Q: A glycine in a target loop stands out at this site, its backbone hydrogen-bonded by a cluster of binder side chains. The target is a HIT domain-containing protein: MECIFCNIIKGKQESFKVWENRDFILLLVPQPINPGHVILITKKHVDYVFDLKDPLYNEMFRMAKKVSLILKRITKAKRIGLAIEGFGVRHVHIHLVPVNKGNELNPLRAKKILEDKLQKMQTKFFQEFQRLK

The starting binder is a nanobody: EVQLVESGGGVVQPGGSLRLSCAASGFHIIGYNMSWVRQAPGKGPEWVSSINYVLGVKMYADSVKGRFTISRDNSKNTLYLQMNSLRPEDTALYYCAKDLDGRGEYERSSQGTLVTVSS

This is the structural model for those sequences.
């Protein structure tokens, strides 16, 4: 079975991309835990996050912090939750989720968003995330 | 207790349609990659389709692309397979599976539902 994230990076699979650079791609999640849920993905295919080597490992967490600052501002969330698991897609990614109460960082709370609303959010996020390098 | 119960199979002529259902209990399908697998008489299991829980991406075996559609209703905890333009080679026992560790390995925990395509 082909890797979904690699196919998105190659342009073979549609996605709700909001930003990318040389090493990373940032996507909106179509079934978010809360509105504004994004995933930060390494372009290099590595299965497990703690198998990443420096400098890519450190740069990923630096980028996650930068993304979270913008995301918190534009969603007005009290916090941004961070989770890494890797069983859904065996390719390193970080979930960044706007949260306002305890126990909100829970995949069972995910809900599908109508595509037209997701596309509008994608357009707004694309504009806001242009500040990242 | 994890359970998966398939239904909707039957006998249909070539070119016909069927909709399979997979009712899940003991876990929430929204939190897992879910797959349809089929096993034709005298053959090993063949992956048919999956839906990814991270992005909701739907994937299909080349043999069924354009004819089959996977979907799910998270409020009913139910996975579906809409099968159109059925062919005799689609004849098989169909079952759904939870992907336990993201490797695409299937553990059959259900009886499945039989689909027979014949004139």
């Amino acid at each position: 079975m082909e890797c979904i994230f690699c196919n998105i990076i190659k342009g073979k699979q549609e996605s709700f991309k909001v930003w990318e650079n040389r090493d990373f791609i940032l996507l909106l999640v179509p079934q978010p835990i809360n509105p504004g849920h994004v995933i930060l993905i390494t372009k290099k295919h590595v299965d497990y996050v703690f198998d990443l080597k420096d400098p890519l490992y450190n740069e990923m967490f630096r980028m996650a912090k930068k993304v979270s600052l913008i995301l918190k501002r534009i969603t007005k969330a009290k916090r941004i939750g961070l989770a890494i698991e890797g069983f859904g897609v065996r390719h390193v990614h970080i979930h960044l989720v706007p949260v306002n109460k305890g126990n909100e960082l829970n995949p069972l709370r995910a809900k599908k968003i109508l595509e037209d609303k997701l596309q509008k959010m994608q357009t707004k996020f694309f504009q806001e995330f242009q500040r990242l390098k | 207790e994890v359970q998966l119960v398939e239904s909707g199979g039957g006998v249909v002529q070539p070119g016909g349609s069927l909709r399979l259902s997979c009712a899940a209990s003991g876990f929430h399908i929204i939190g897992y990659n879910m797959s349809w697998v089929r096993q034709a008489p005298g053959k090993g299991p063949e992956w048919v389709s999956s839906i990814n829980y991270v992005l909701g991406v739907k994937m299909y075996a080349d043999s069924v692309k354009g004819r089959f559609t996977i979907s799910r209703d998270n409020s009913k905890n139910t996975l579906y397979l809409q099968m159109n333009s059925l062919r005799p080679e689609d004849t098989a026992l169909y079952y759904c599976a939870k992907d336990l560790d993201g490797r695409g390995e299937y553990e059959r925990s259900s009886q499945g539902t039989l689909v027979t395509v014949s004139s």

How should I read the comparisons?

A: Structures and outcomes alike come from computation, not experiment. Numbering runs sequentially along each chain, with no antibody scheme. Replaced residues are the binder's, and those they touch are the target's, including that glycine, G88. Each candidate is built on the incumbent, the best design so far, and compared with it.

Q: How would binding shift with I30→T + Y53→H + L55→S + Y106→H? I30 touches A110, Y53 hydrogen-bonds to E85 and G88, L55 rests against F5 and I39, and Y106 grazes M1.

A: It would likely weaken greatly, and no reliable pose emerges. Serine may be too small and polar for the target's greasy F5 patch, though any of the replacements could contribute.

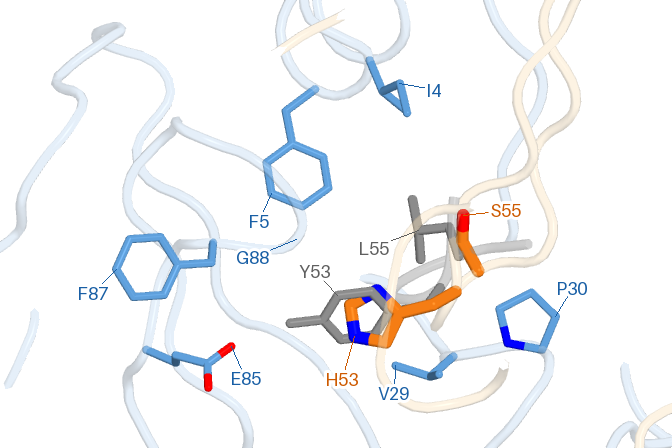
L55→S and Y53→H laid onto the earlier pose near target F5, E85 and G88, with old side chains gray, new ones orange and target residues blue. In every panel, a dashed line is a polar contact in that particular model; the discussion ignores those that don't recur across predictions.

Q: V54 touches G88 and V89, while G102 skims F87 and R90. Is V54→L + G102→S likely to strengthen binding?

A: No, it is probably neutral, so the incumbent stays. L54 reaches V29 and H95, and S102 meets R90 and hydrogen-bonds to the F87 and G88 backbone. Binder Y53 loses its E85 bond, so gains and losses may cancel.

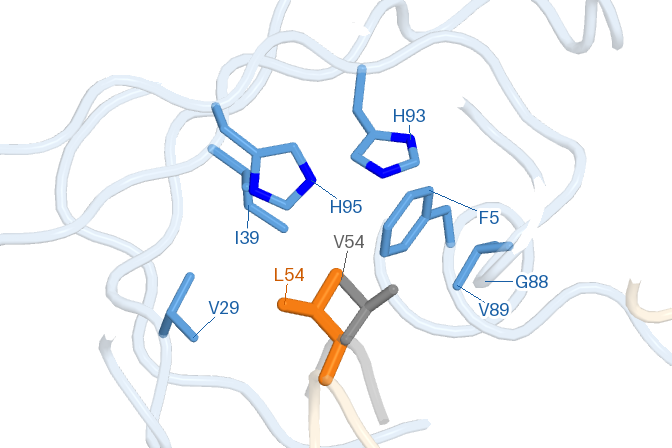
V54→L among target V29, G88, V89 and H95.

Q: Would Y53→T + L55→F + M59→F + D101→T be preferred over the incumbent? Y53 holds E85 and G88, L55 meets F5 and I39, M59 covers M1 and I4, and D101 engages F87 and R90.

A: No, the incumbent is predicted to bind far better. The candidate cannot be placed with confidence, perhaps because so much of the interface changes shape at once.

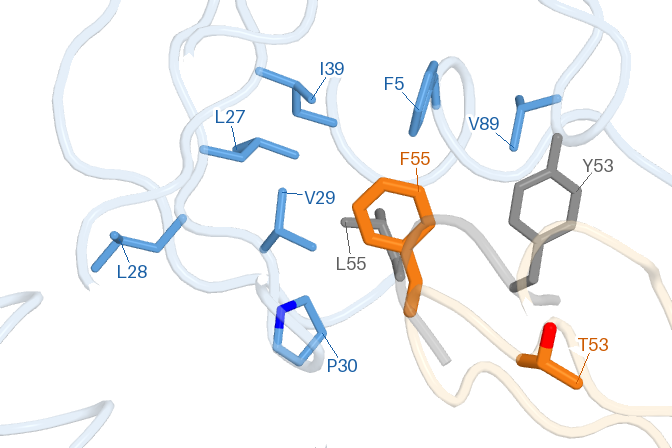
L55→F and Y53→T near target F5, V29 and I39.

Q: Is I30→T + S50→A + L55→V + G102→Q neutral for binding? I30 and L55 lie against A110 and the F5 patch respectively; S50 just reaches M1, and G102 skims F87 and R90.

A: No, it is predicted to be very detrimental, with no dependable pose. Valine may fall short of the patch that leucine reaches, but its effect is not isolated.

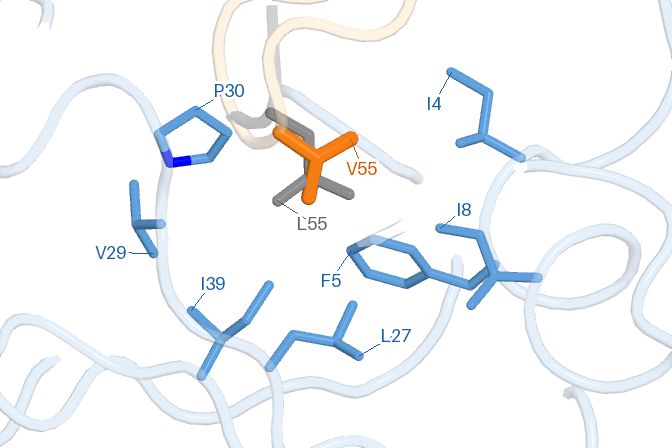
L55→V beside target F5, L27 and I39.

Q: Does S50→L + V54→I gain affinity? S50 hardly meets M1, and V54 sits on G88 and V89.

A: Yes, predicted affinity improves, and this becomes the incumbent. L50 presses against M1, I54 touches G88 and H95, and binder M59 adds E2, although Y53 loses its E85 bond. The extra hydrocarbon plausibly fills space at the interface.

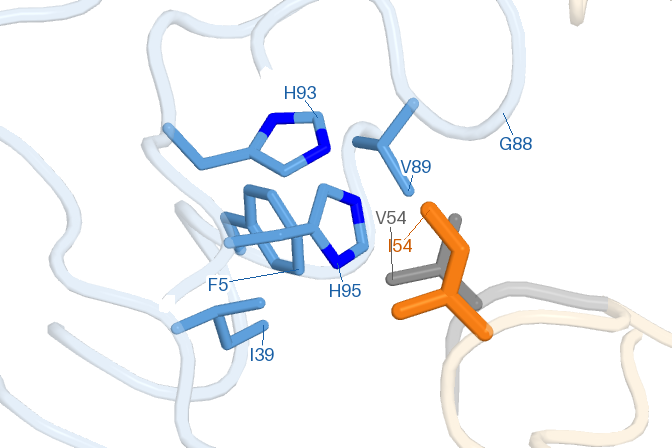
V54→I near target G88, V89 and H95.

Q: What would I30→M + N52→F + Y53→N + D101→S do to binding? I30 touches A110, N52 meets I4 and hydrogen-bonds to G88, Y53 leans on G88, and D101 now only brushes F87 and R90.

A: It would probably weaken sharply. No trustworthy pose is available, but phenylalanine cannot supply asparagine's side-chain hydrogen bond, which may matter.

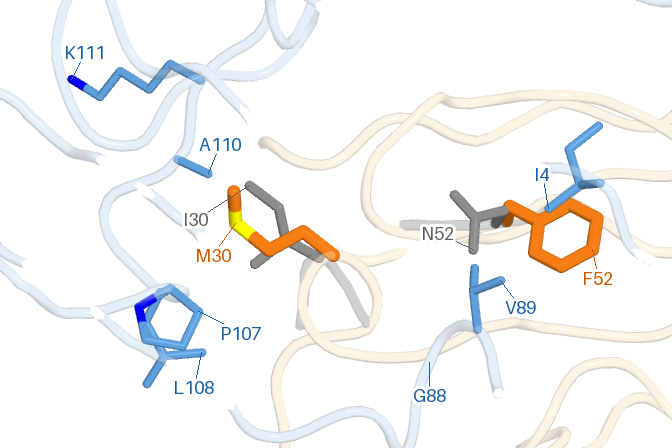
I30→M and N52→F with target I4, G88 and A110.

Q: Is D101→Q + R103→H likely to tighten binding? D101 brushes F87 and R90, and R103 lies against R90, positive beside positive.

A: No, it probably weakens it. Q101 hydrogen-bonds to the F87 backbone, and H103 scarcely reaches R90. A new bond and less repulsion sound helpful, so the contacts do not readily explain this.

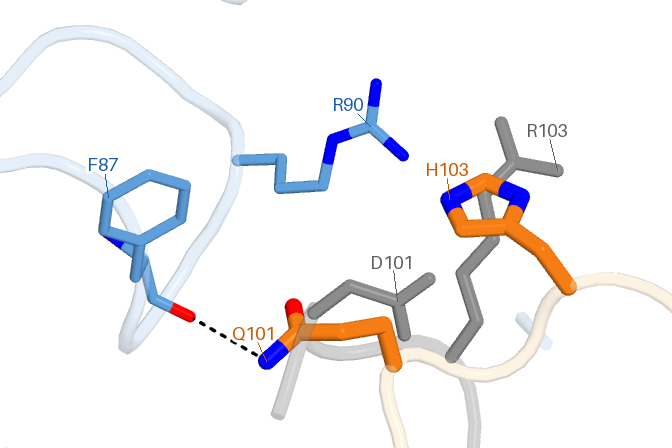
R103→H and D101→Q by target F87 and R90, with the old binder laid onto the new pose.

Q: Would I30→V + N52→I + D101→Y + G102→W beat the incumbent? I30 meets A110, N52 holds I4 and G88, and D101 and G102 lightly touch the F87 loop.

A: No, the incumbent is expected to bind much better. The candidate has no convincing pose; large rings may crowd the loop, and isoleucine cannot reproduce N52's hydrogen bond.

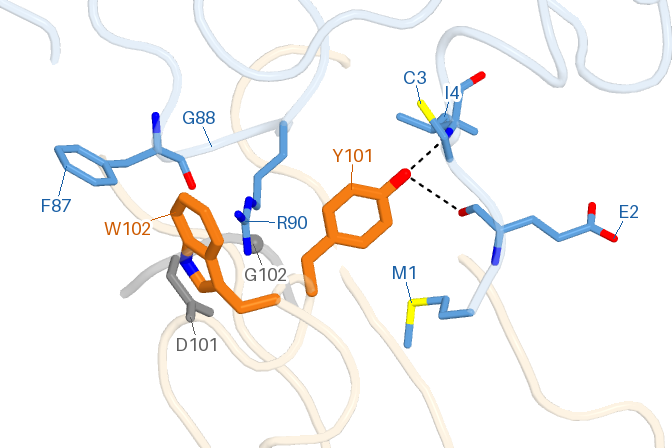
G102→W and D101→Y near target F87, G88 and R90.

Q: Is I30→L + I54→V + V57→L + G102→I a neutral change? I30 touches A110, I54 meets G88 and H95, V57 covers I4 and Q13, and G102 grazes F87.

A: No, modelled binding suffers badly, and the pose is uncertain. One possibility is that binder position 102 has room for glycine or serine but not for a bulky branch.

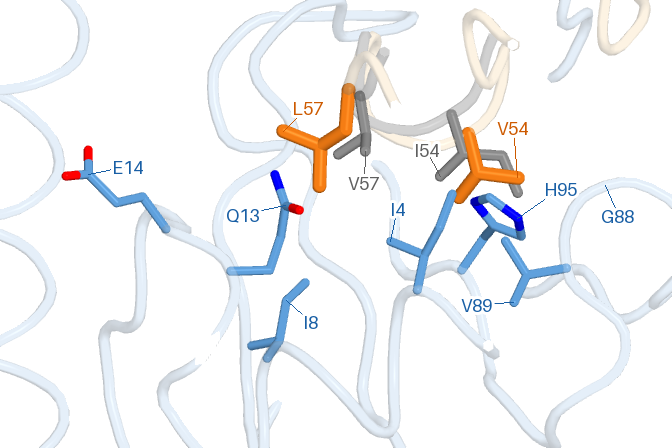
I54→V and V57→L with target I4, Q13, G88 and H95.

Q: Does I30→S + G31→L + G56→L + M59→L raise affinity? I30 meets A110, G31 skims L108, G56 has no stable partner, and M59 covers M1, E2 and I4.

A: Yes, computed affinity rises, and all these replacements carry forward. S30's backbone hydrogen-bonds to Q31, L31 covers P107 and L108, and L56 reaches P30 and K112. L59 keeps M1 and I4, while I54 adds V89. Leucines in place of glycines plausibly bury more nonpolar surface.

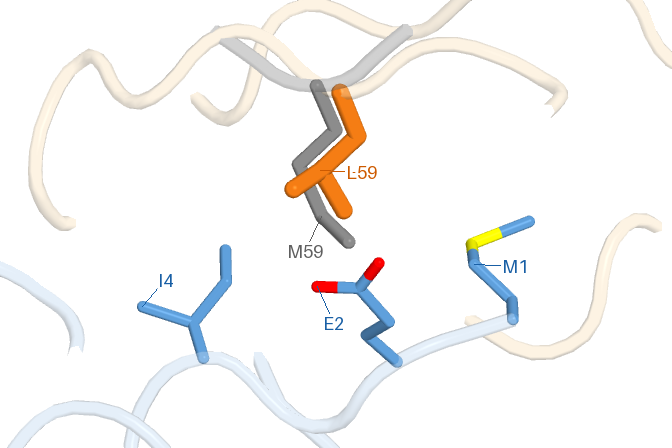
M59→L beside target M1, E2 and I4.

Q: How would binding respond to I54→L + D101→P? I54 sits on G88 and V89, while D101 touches F87 and bonds through its own backbone to R90.

A: It would likely weaken. L54 reaches F5, V29, I39, H93 and H95, but P101 has no lasting contact, and binder R103 loses a salt bridge to target D47. Proline may distort its loop enough to outweigh the added packing.

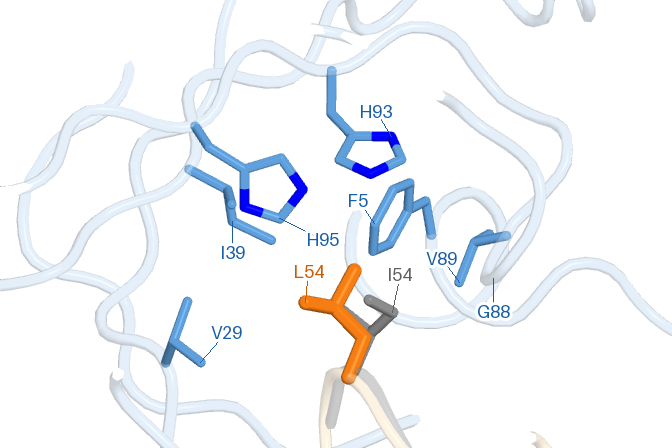
I54→L among target F5, V29, I39, H93 and H95.

Q: Is Y53→Q + R103→Y likely to strengthen binding? Y53 leans on G88, and R103 pairs with D47 while lying against R90.

A: No, it probably weakens it. Q53 still touches G88 and Y103 still touches R90, but the salt bridge is gone. Losing the aromatic ring at 53 may be part of the cost.

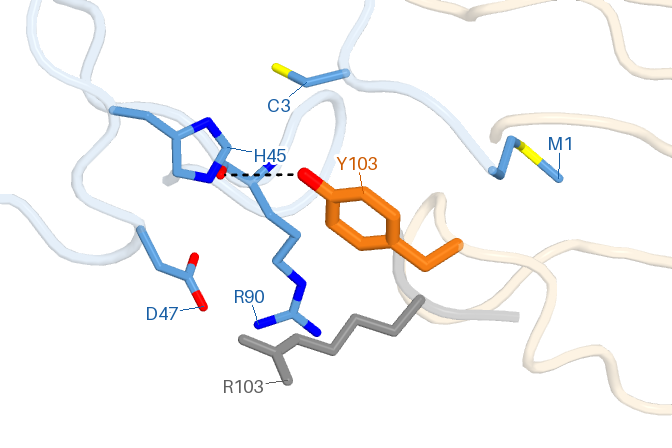
R103→Y near target D47 and R90.

Q: Would H28→N + V57→I + L100→D + R103→S be preferred? H28 grazes L108, V57 covers I4 and Q13, L100 has no regular partner, and R103 meets D47 and R90.

A: Yes, it is predicted to bind better and becomes the incumbent. I57 keeps I4 and Q13, N28 has no persistent contact, D100 brushes F87, and S103 hardly reaches R90. Less repulsion and a fuller fit at 57 may offset the lost salt bridge, though the contacts leave this unclear.

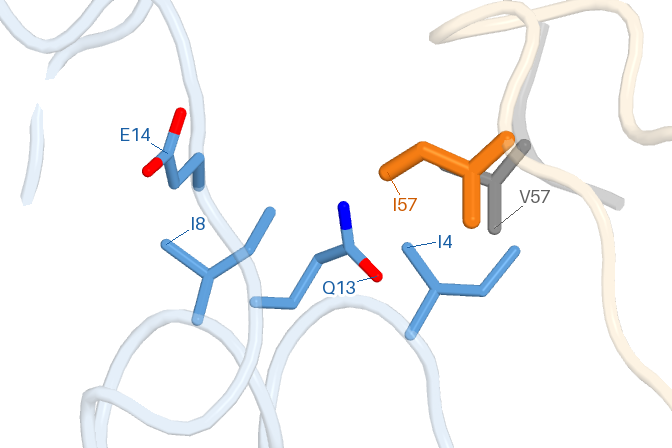
V57→I beside target I4 and Q13.

Q: Is I54→W + L56→Y + I57→Q + G102→Q neutral? I54 touches G88 and V89, L56 meets P30 and K112, I57 covers I4 and Q13, and G102 bonds to F87 backbone to backbone.

A: No, it is predicted to be severely detrimental. W54 reaches V29, H37 and H95 among others, Y56 hydrogen-bonds to Q31, Q57 bonds to the E14 backbone, and Q102 meets R90. Yet the F87 bond disappears, binder Y53 leaves G88, and L55 leaves L27 and V29. Added bulk may displace contacts worth more than the new ones.

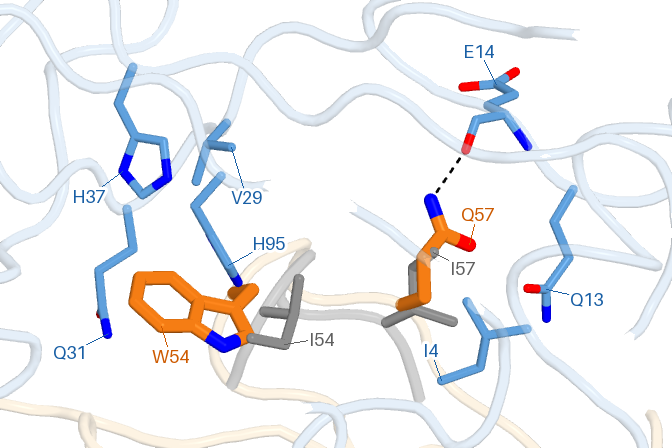
I54→W and I57→Q with target E14, V29, Q31 and H95.

Q: Does L31→M + L55→R + I57→T + D101→V improve affinity? L31 touches L108 and A110, L55 meets F5, L27 and V29, I57 covers I4 and Q13, and D101 rests on F87.

A: No, expected affinity falls steeply, with no credible pose. Burying arginine's charge in a hydrophobic patch is a plausible cause.

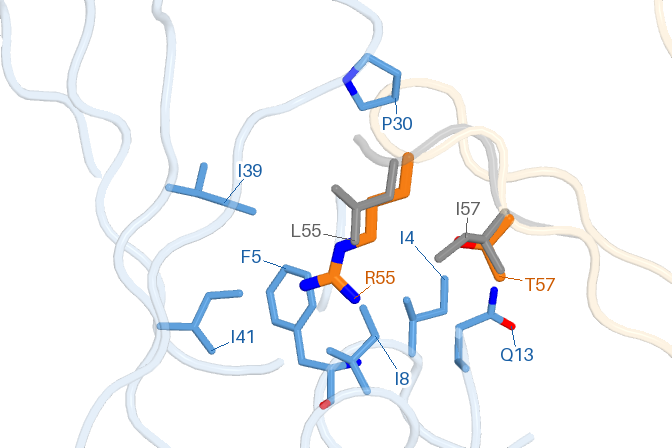
L55→R and I57→T laid onto the earlier pose near target I4, F5 and Q13.

Q: How would binding shift with Y53→S + L59→M? Y53 leans on G88, and L59 covers M1 and I4.

A: It would likely weaken. S53 trades G88 for a bond from its own backbone to Q31, and M59 trades M1 for E2. Binder I54 loses V89 and L55 loses V29, suggesting that tyrosine helps seat its neighbours.

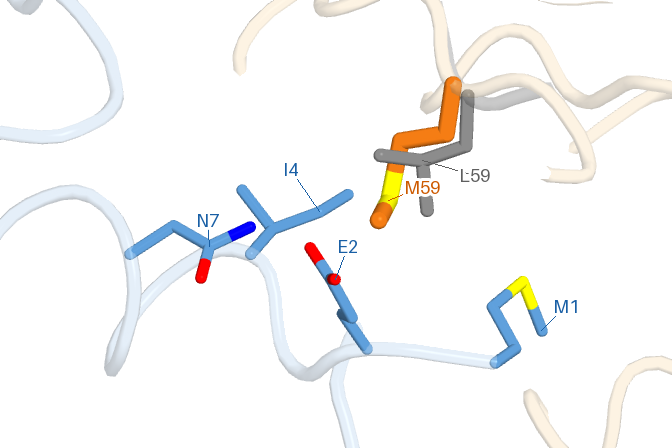
L59→M beside target M1, E2 and I4.

Q: Which design comes out best overall?

A: The one combining S50→L + V54→I, then I30→S + G31→L + G56→L + M59→L, then H28→N + V57→I + L100→D + R103→S. It has a confidently modelled interface and is predicted to bind far better than the start: EVQLVESGGGVVQPGGSLRLSCAASGFNISLYNMSWVRQAPGKGPEWVSLINYILLIKLYADSVKGRFTISRDNSKNTLYLQMNSLRPEDTALYYCAKDDDGSGEYERSSQGTLVTVSS

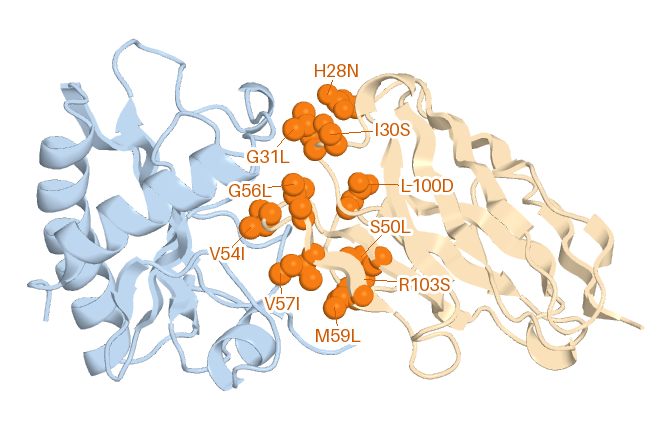
The final complex, with the target pale blue, the binder pale orange and side chains that differ from the start as orange spheres.

Q: What does this target want from a binder?

A: The predictions favor hydrogen bonds to the target's loop backbone, surrounded by medium-sized aliphatic side chains. Binder N33 and N52 bond to G88, Y53 and I54 lean on it, and D101 and G102 hold F87. Binder leucines cover L108 from position 31, M1 from 50 and 59, the F5 patch from 55 and P30 from 56, while I57 meets I4.

They disfavor candidates that replace binder N52, Y53, L55 or D101, or put tryptophan at 54 or a large residue at 102. Because replacements always come in groups here, these are patterns, not separately established effects.